User: How does a binder grip a surface where acidic and basic side chains sit among exposed leucines and aromatic rings? The target is an ArnR1-like winged helix-turn-helix domain-containing protein from a Thorarchaeota archaeon, and the binder is a nanobody.

Target: MNIQYISQPRVKELLLQLKWGDRFEEEMREALEAIHESELDFEQIKRELTESGLVLQLRGEGGNPYLALTDMGQAIADLLHEIEFILTPR

Starting nanobody: QVQLVESGGGLVQAGGSLRLSCAASGSTFGIKRVGWYRQAPGKQRELVAVIGSDGRKLYADSVEGRSTISSDNAKNTVYLQLSSLKPEDTAVYYCNAKKRDDDRPFYIDRYWGQGTQVTVSS

The two are predicted to dock like this:
Amino acid sequence: MNIQYISQPRVKELLLQLKWGDRFEEEMREALEAIHESELDFEQIKRELTESGLVLQLRGEGGNPYLALTDMGQAIADLLHEIEFILTPR
Amino acid sequence: QVQLVESGGGLVQAGGSLRLSCAASGSTFGIKRVGWYRQAPGKQRELVAVIGSDGRKLYADSVEGRSTISSDNAKNTVYLQLSSLKPEDTAVYYCNAKKRDDDRPFYIDRYWGQGTQVTVSS
């Protein structure tokens, strides 16, 4: 896991969306599929981020799968947000 | 500034039940999420269950069907009910709160309690 991987459009978007709350996996999949600038699919990203300890899966009502950030994942998502905020022209 | 205090741990026989409490005090407005974590000796701390400010309840696979997280907003307290306890549930249980920072709206502050010991004997 490195900054180059984290910076890919779909990976960054997943982390930034989870920064604000746990997300239903199918909703996250759909959001990432709308980003056409990446060759990484949702399952590859989920697997890599889970294995690296940045995200984890939780079960909601009816056994439905949700994604959540770990403490490390939250710290990274906060830093990504700050970097993008600083770099955004006003 | 949020203070979290866990209680309700103790020694319980396998198959038994236990109710853990996490009482929050201080600047509790803006808490988005309260989670229960546990750490067994020699293991990494793992997430057990979370409850969001919208009331959504999510569980790790290891406790699905054997736990219920709930809240009492009048008491600023979150509960974790554990049932069908097994020796492998023995751990220190911690609660954690995620709160939107009042002055920096894009930041999430995180707070931890000191933990409560749960010991499950056969």

Reply: It must pair charges and cover nonpolar patches at once, across helices, strands and loops. All structures and mutation effects here are computed, not measured. Numbering is sequential along each chain, not by an antibody scheme.

User: The binder's Val50, in CDR2, grazes target Asp22 and Leu58. Does predicted binding rise after mutating Val50 to Pro?

Reply: No, it falls sharply. The binder shifts, Pro50 meets target Phe24, and binder Arg110 loses target Gln74 and Asp78. Proline's restricted backbone may unsettle the fit in this sequence. The starting design remains the reference, the best so far.

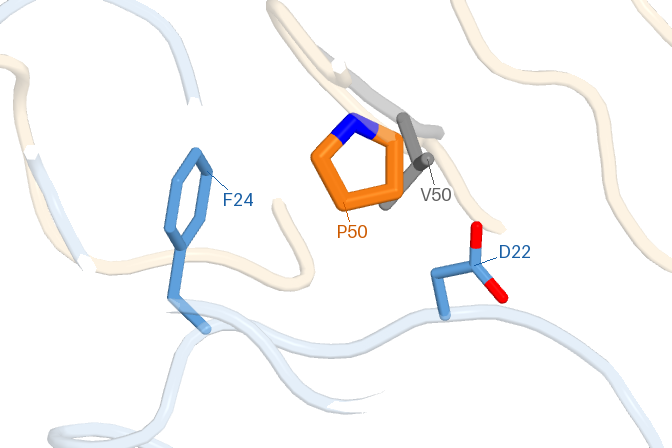
Val50 to Pro near target Asp22 and Phe24, with the old binder overlaid on the new pose (old side chain gray, new orange, target blue). The close-ups each come from a single predicted structure, whose polar contacts are dashed; the discussion ignores those that don't recur across predictions.

User: In CDR1, Arg33 lies against target Asp22 and forms a salt bridge with it. Does Arg33 to Ser hurt predicted binding?

Reply: Yes, badly. No reliable pose emerges. Serine is short and neutral, so the missing charge pair is a likely cause.

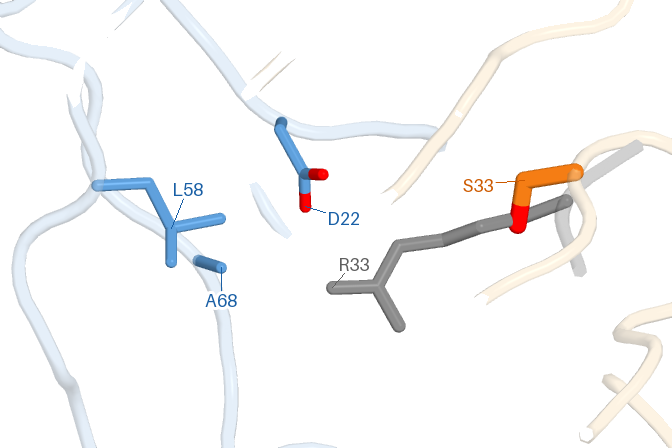
Arg33 to Ser, with target Asp22, Leu58 and Ala68.

User: Combine Arg33 to Ser with two CDR3 mutations, Arg100 to Tyr and Tyr107 to Arg. Arg100 has no stable contact, while Tyr107 packs and hydrogen-bonds with target Glu82. How does this candidate compare?

Reply: It is predicted to bind far worse than the reference. Tyr100 reaches target Trp20 and Arg107 pairs with target Glu82, but Ser33 holds nothing steadily. The new contacts apparently cannot replace Arg33.

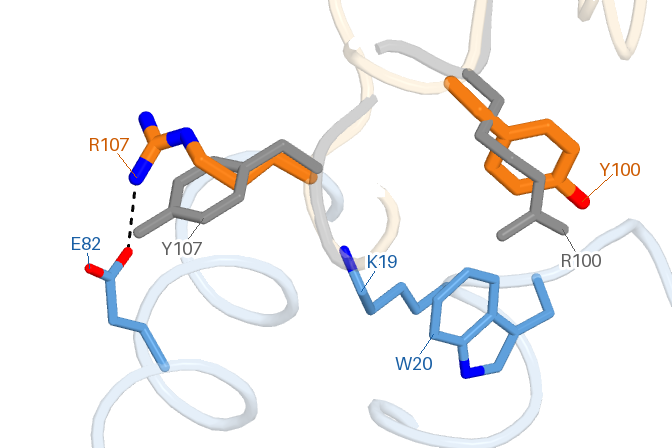
Tyr107 to Arg and Arg100 to Tyr, with target Lys19, Trp20 and Glu82.

User: Lys98, in CDR3, hydrogen-bonds to target Gln74. Does modelled binding rise with Lys98 to Arg?

Reply: Yes, and this becomes the reference. Arg98 keeps that bond, adding a salt bridge to target Asp71 and a hydrogen bond to the target's Leu69 backbone. Its broad guanidinium group probably serves several partners better than lysine's amine can. Target Asp78 loses binder Arg110 but gains binder Tyr107 and Ile108.

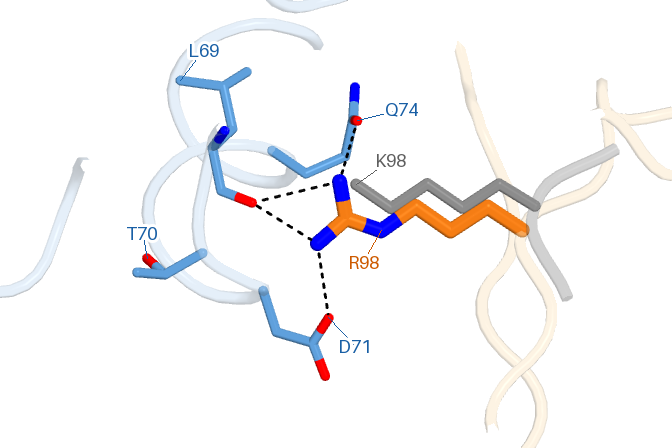
Lys98 to Arg, with target Leu69, Asp71 and Gln74.

User: Ile108, in CDR3, rests on target Gln74 and makes a backbone hydrogen bond with target Asp78. Does Ile108 to Leu hurt?

Reply: No, predicted binding is essentially unchanged. Leucine keeps both interactions, suggesting that either branching pattern fits. The reference retains isoleucine.

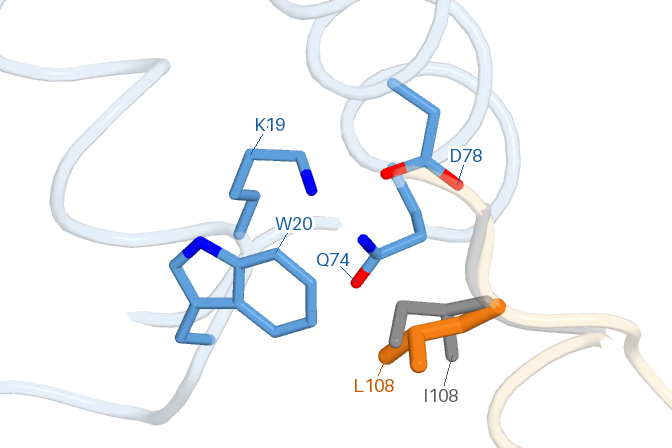
Ile108 to Leu, with target Trp20, Gln74 and Asp78.

User: Tyr107 now lies along target Asp78, Leu79 and Glu82, hydrogen-bonding to the last. How does Tyr107 to Ser compare?

Reply: It is expected to bind worse than the reference. Serine only brushes target Lys19 and Asp78, although binder Arg104 picks up target Glu82. A small polar side chain may leave too much of this helix uncovered.

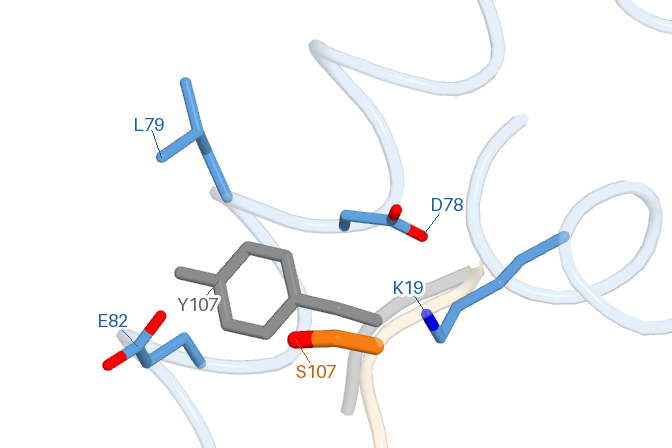
Tyr107 to Ser, with target Lys19, Asp78, Leu79 and Glu82.

User: Take Arg98 to Tyr, Tyr107 to Glu and Ile108 to Leu together, spanning the contacts from target Leu69 to Glu82. Does predicted binding rise?

Reply: No, it drops steeply, and the pose becomes uncertain. Leu108 is tolerated alone, so suspicion falls on losing Arg98's bonds and placing glutamate near the target's acids. Their effects cannot be separated.

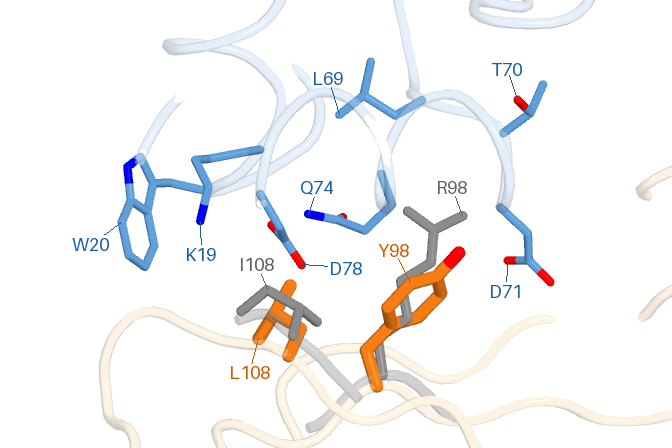
Arg98 to Tyr and Ile108 to Leu, overlaid on the earlier pose, with target Leu69, Asp71, Gln74 and Asp78.

User: The binder's Leu58, in CDR2, sits against the target's Asp22, Leu58 and Tyr66. Does Leu58 to Met hurt?

Reply: Yes, predicted binding suffers greatly. Methionine finds no consistent partner. Its longer chain may not fit this space.

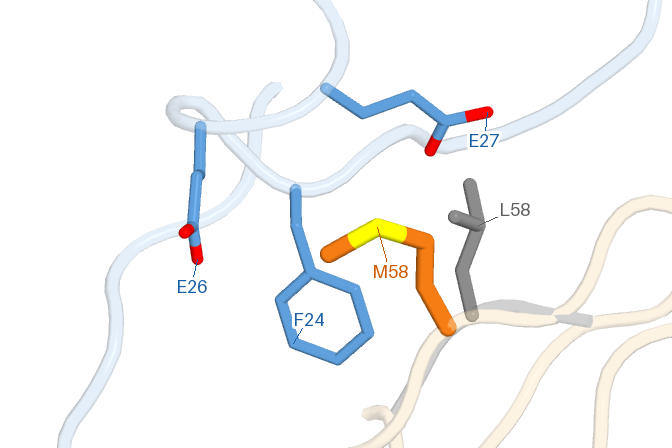
Leu58 to Met, with the old binder overlaid on the new pose, near target Phe24, Glu26 and Glu27.

User: How does the binder compare when that same leucine loses its side chain, in Leu58 to Gly?

Reply: It is predicted to bind better and becomes the reference. Gly58 only skims target Leu58, Arg59, Gly60 and Tyr66, but its neighbours gain: binder Val50 packs against target Leu58, and binder Arg56 reaches target Phe24 and pairs with target Glu27. Removing bulk plausibly lets CDR2 settle more favorably.

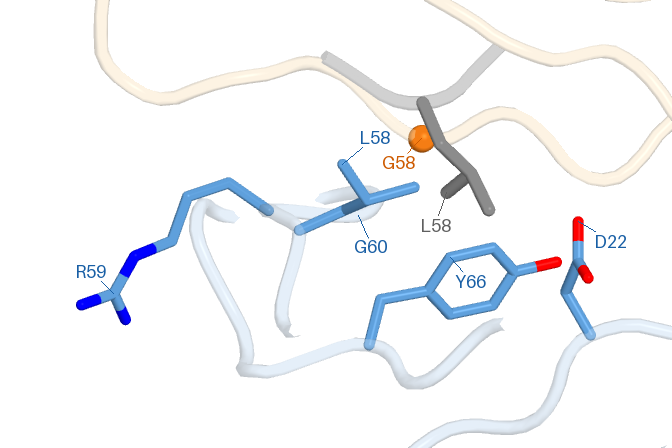
Leu58 to Gly, with target Asp22, Leu58, Arg59, Gly60 and Tyr66.

User: Phe29, in CDR1, has no lasting target contact. Does computed binding rise after Phe29 to Ser?

Reply: No, it stays flat, and the reference stands. Serine also stays clear of the target, which probably explains the indifference. Elsewhere, binder Lys32 meets target Trp20, while binder Arg56 leaves target Phe24.

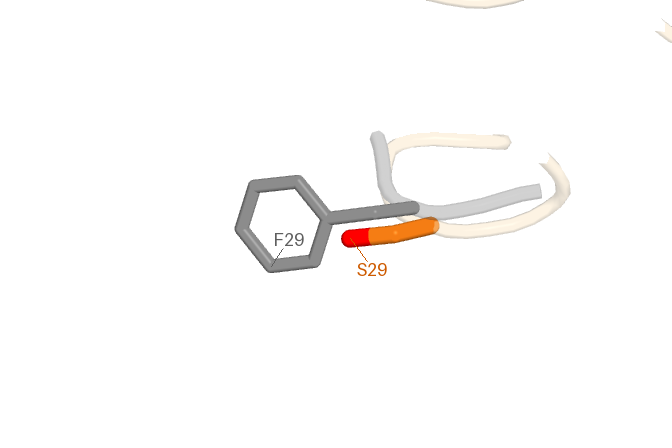
Phe29 to Ser, with no target residue close enough to draw.

User: Arg33 still forms its salt bridge with target Asp22. Does Arg33 to Thr hurt?

Reply: Yes, predicted binding is much weaker. Threonine scarcely reaches Asp22, and binder Val50 loses target Leu58. Like serine, it seems to lack the necessary length and charge.

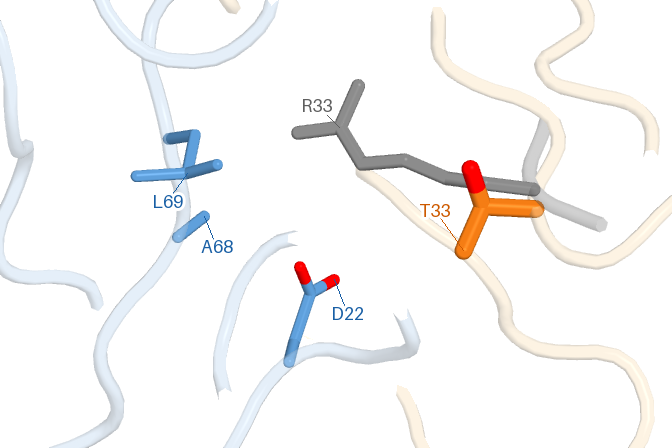
Arg33 to Thr, with target Asp22, Ala68 and Leu69.

User: Consider Arg33 to Ser, Gly58 to Glu and Tyr59 to Val. Beside the lightly touching Gly58, Tyr59 bonds backbone to backbone with target Arg59. How does this compare?

Reply: It is modelled to bind far worse, in a shifted pose. Ser33 bonds to the target's Trp20 backbone, and Glu58 pairs with target Arg23 but approaches the like-charged target Glu27. Val59 lacks the backbone bond, and binder Leu47 and Val50 leave the target's leucines. Losing Arg33 could suffice, so the other mutations are hard to judge.

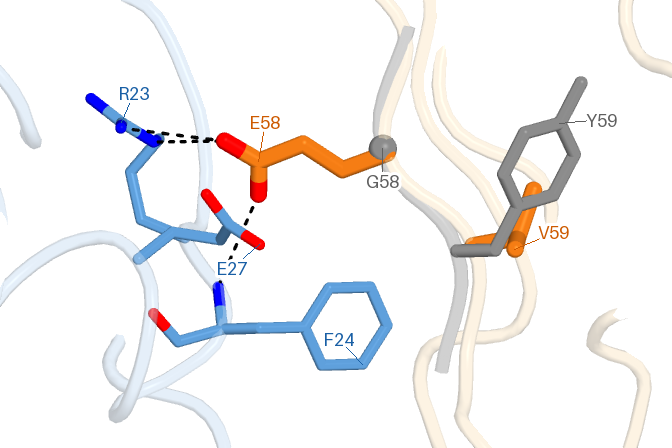
Gly58 to Glu and Tyr59 to Val, with the old binder overlaid on the new pose, near target Arg23, Phe24 and Glu27.

User: Arg110, in CDR3, now packs and forms a salt bridge with target Asp71. Does predicted binding rise with Arg110 to Lys?

Reply: No, it stays level, so arginine remains. Lysine preserves both interactions, suggesting that either positive side chain serves here.

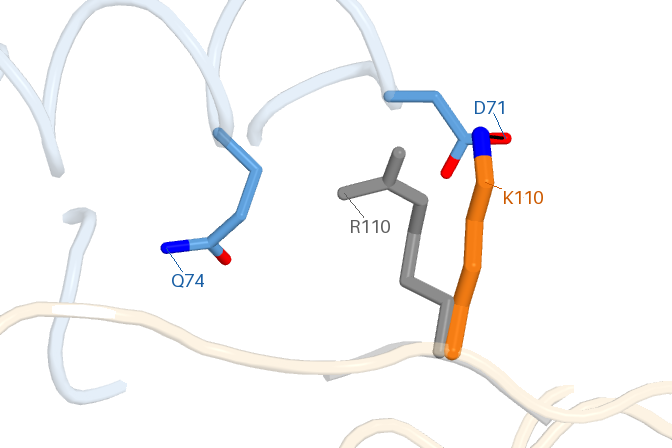
Arg110 to Lys, with target Asp71 and Gln74.

User: Arg98 links target Asp71, Gln74 and the Leu69 backbone. Does Arg98 to His hurt?

Reply: Yes, expected binding weakens. Histidine merely grazes Asp71 and Gln74. Shorter and mostly neutral, it probably cannot span the same network.

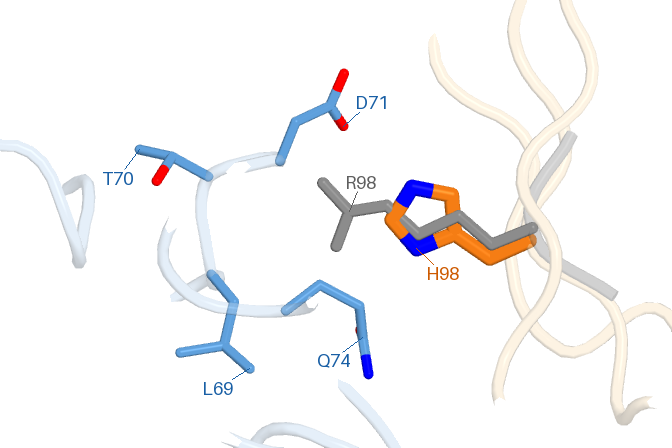
Arg98 to His, with target Leu69, Asp71 and Gln74.

User: What about Gly52 to Ser, Gly58 to Leu and Tyr107 to Val? Gly52, in CDR2, has no stable contact, Gly58 skims the target's strands, and Tyr107 covers target Asp78, Leu79 and Glu82.

Reply: This candidate is predicted to bind worse than the reference. Ser52 remains unengaged, and Val107 just brushes target Lys19. Leu58 regains its old contacts, while binder Val50 and Arg56 lose those gained with glycine. Restored bulk may contribute, though no mutation is isolated here.

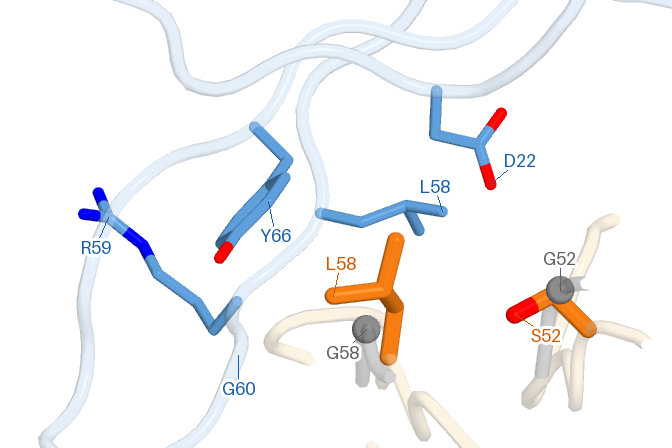
Gly58 to Leu and Gly52 to Ser, with target Asp22, Leu58 and Tyr66.

User: Phe106, in CDR3, lies against target His81, Glu82 and Phe85, with a backbone hydrogen bond to target Lys19. Does modelled binding rise after Phe106 to Met?

Reply: No, it holds steady, and phenylalanine stays. Methionine keeps all these contacts, so a flexible nonpolar chain can apparently replace the ring.

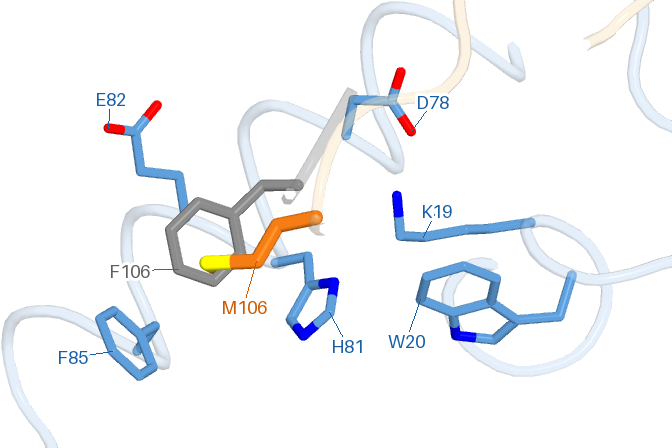
Phe106 to Met, with target Lys19, His81, Glu82 and Phe85.

User: At that same patch, does Phe106 to Tyr hurt?

Reply: Yes, predicted binding declines. Tyrosine keeps target Lys19, His81 and Phe85 but no longer packs against Glu82. Its added hydroxyl may be awkward to accommodate.

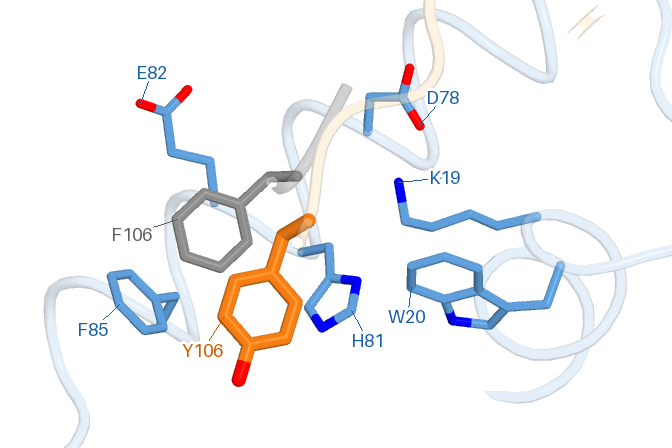
Phe106 to Tyr, with target Lys19, His81, Glu82 and Phe85.

User: Take Lys32 to Leu, Val50 to Pro and Tyr107 to Leu. Lys32, in CDR1, has no steady partner, Val50 rests on target Leu58, and Tyr107 covers target Asp78, Leu79 and Glu82. How does this compare?

Reply: It is predicted to bind better and becomes the reference. Leu32 packs against target Trp20, Pro50 keeps target Leu58, and Leu107 lightly touches target Lys19 and Asp78. Binder Arg56 leaves target Phe24 and nears the like-charged target Arg23. Covering the tryptophan is a plausible gain, but no single mutation can take credit. The contacts do not explain why proline is tolerated now, although Gly58 and Arg98 are among the changed surroundings.

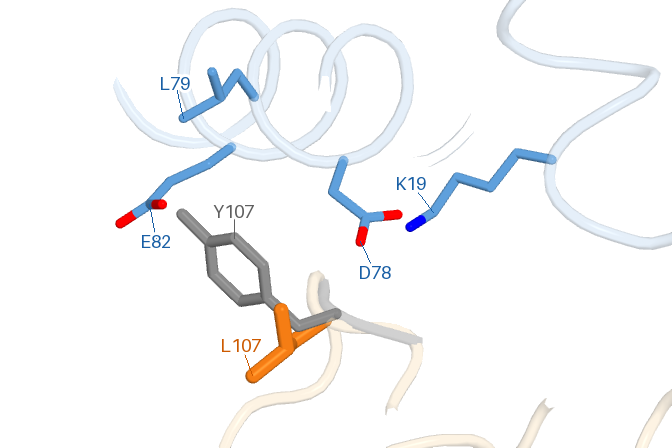
Tyr107 to Leu, with target Lys19, Asp78, Leu79 and Glu82.

User: Which design is best overall?

Reply: That last candidate, carrying Lys32 to Leu, Val50 to Pro, Leu58 to Gly, Lys98 to Arg and Tyr107 to Leu. It is predicted to bind far better than the starting design, with a confidently modelled interface.

Final nanobody: QVQLVESGGGLVQAGGSLRLSCAASGSTFGILRVGWYRQAPGKQRELVAPIGSDGRKGYADSVEGRSTISSDNAKNTVYLQLSSLKPEDTAVYYCNARKRDDDRPFLIDRYWGQGTQVTVSS

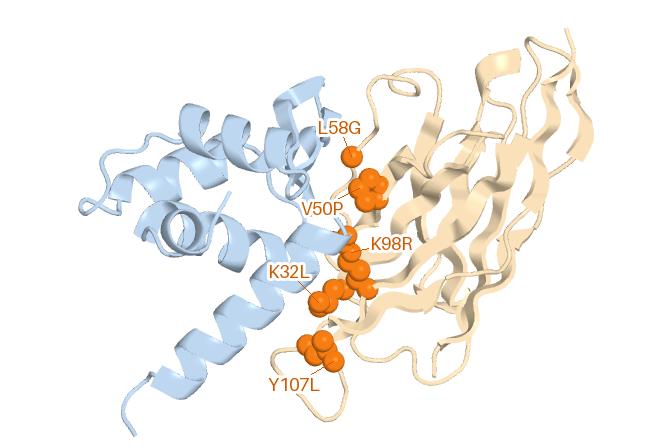
The final complex, with the target pale blue, the binder pale orange and side chains differing from the start as orange spheres.

User: What does this target want from a binder?

Reply: The predictions favor long, positive side chains facing its acids: Arg33 for target Asp22, Arg98 for target Asp71, Gln74 and the Leu69 backbone, and arginine or lysine at binder position 110. They favor nonpolar packing from phenylalanine or methionine at 106, against target His81 and Phe85, and isoleucine or leucine at 108.

Along the target's strands, they favor glycine at binder position 58, with Arg56 reaching target Glu27. The best design also keeps Leu47 on the target's leucines, and Tyr59's backbone and Asp61 on target Arg59, though none is tested alone. Leu32, Pro50 and Leu107 are supported only as a set.

The predictions argue against short neutral residues at binder positions 33 and 98, methionine at 58, tyrosine at 106, serine at 107, and proline at 50 on its own in the starting sequence.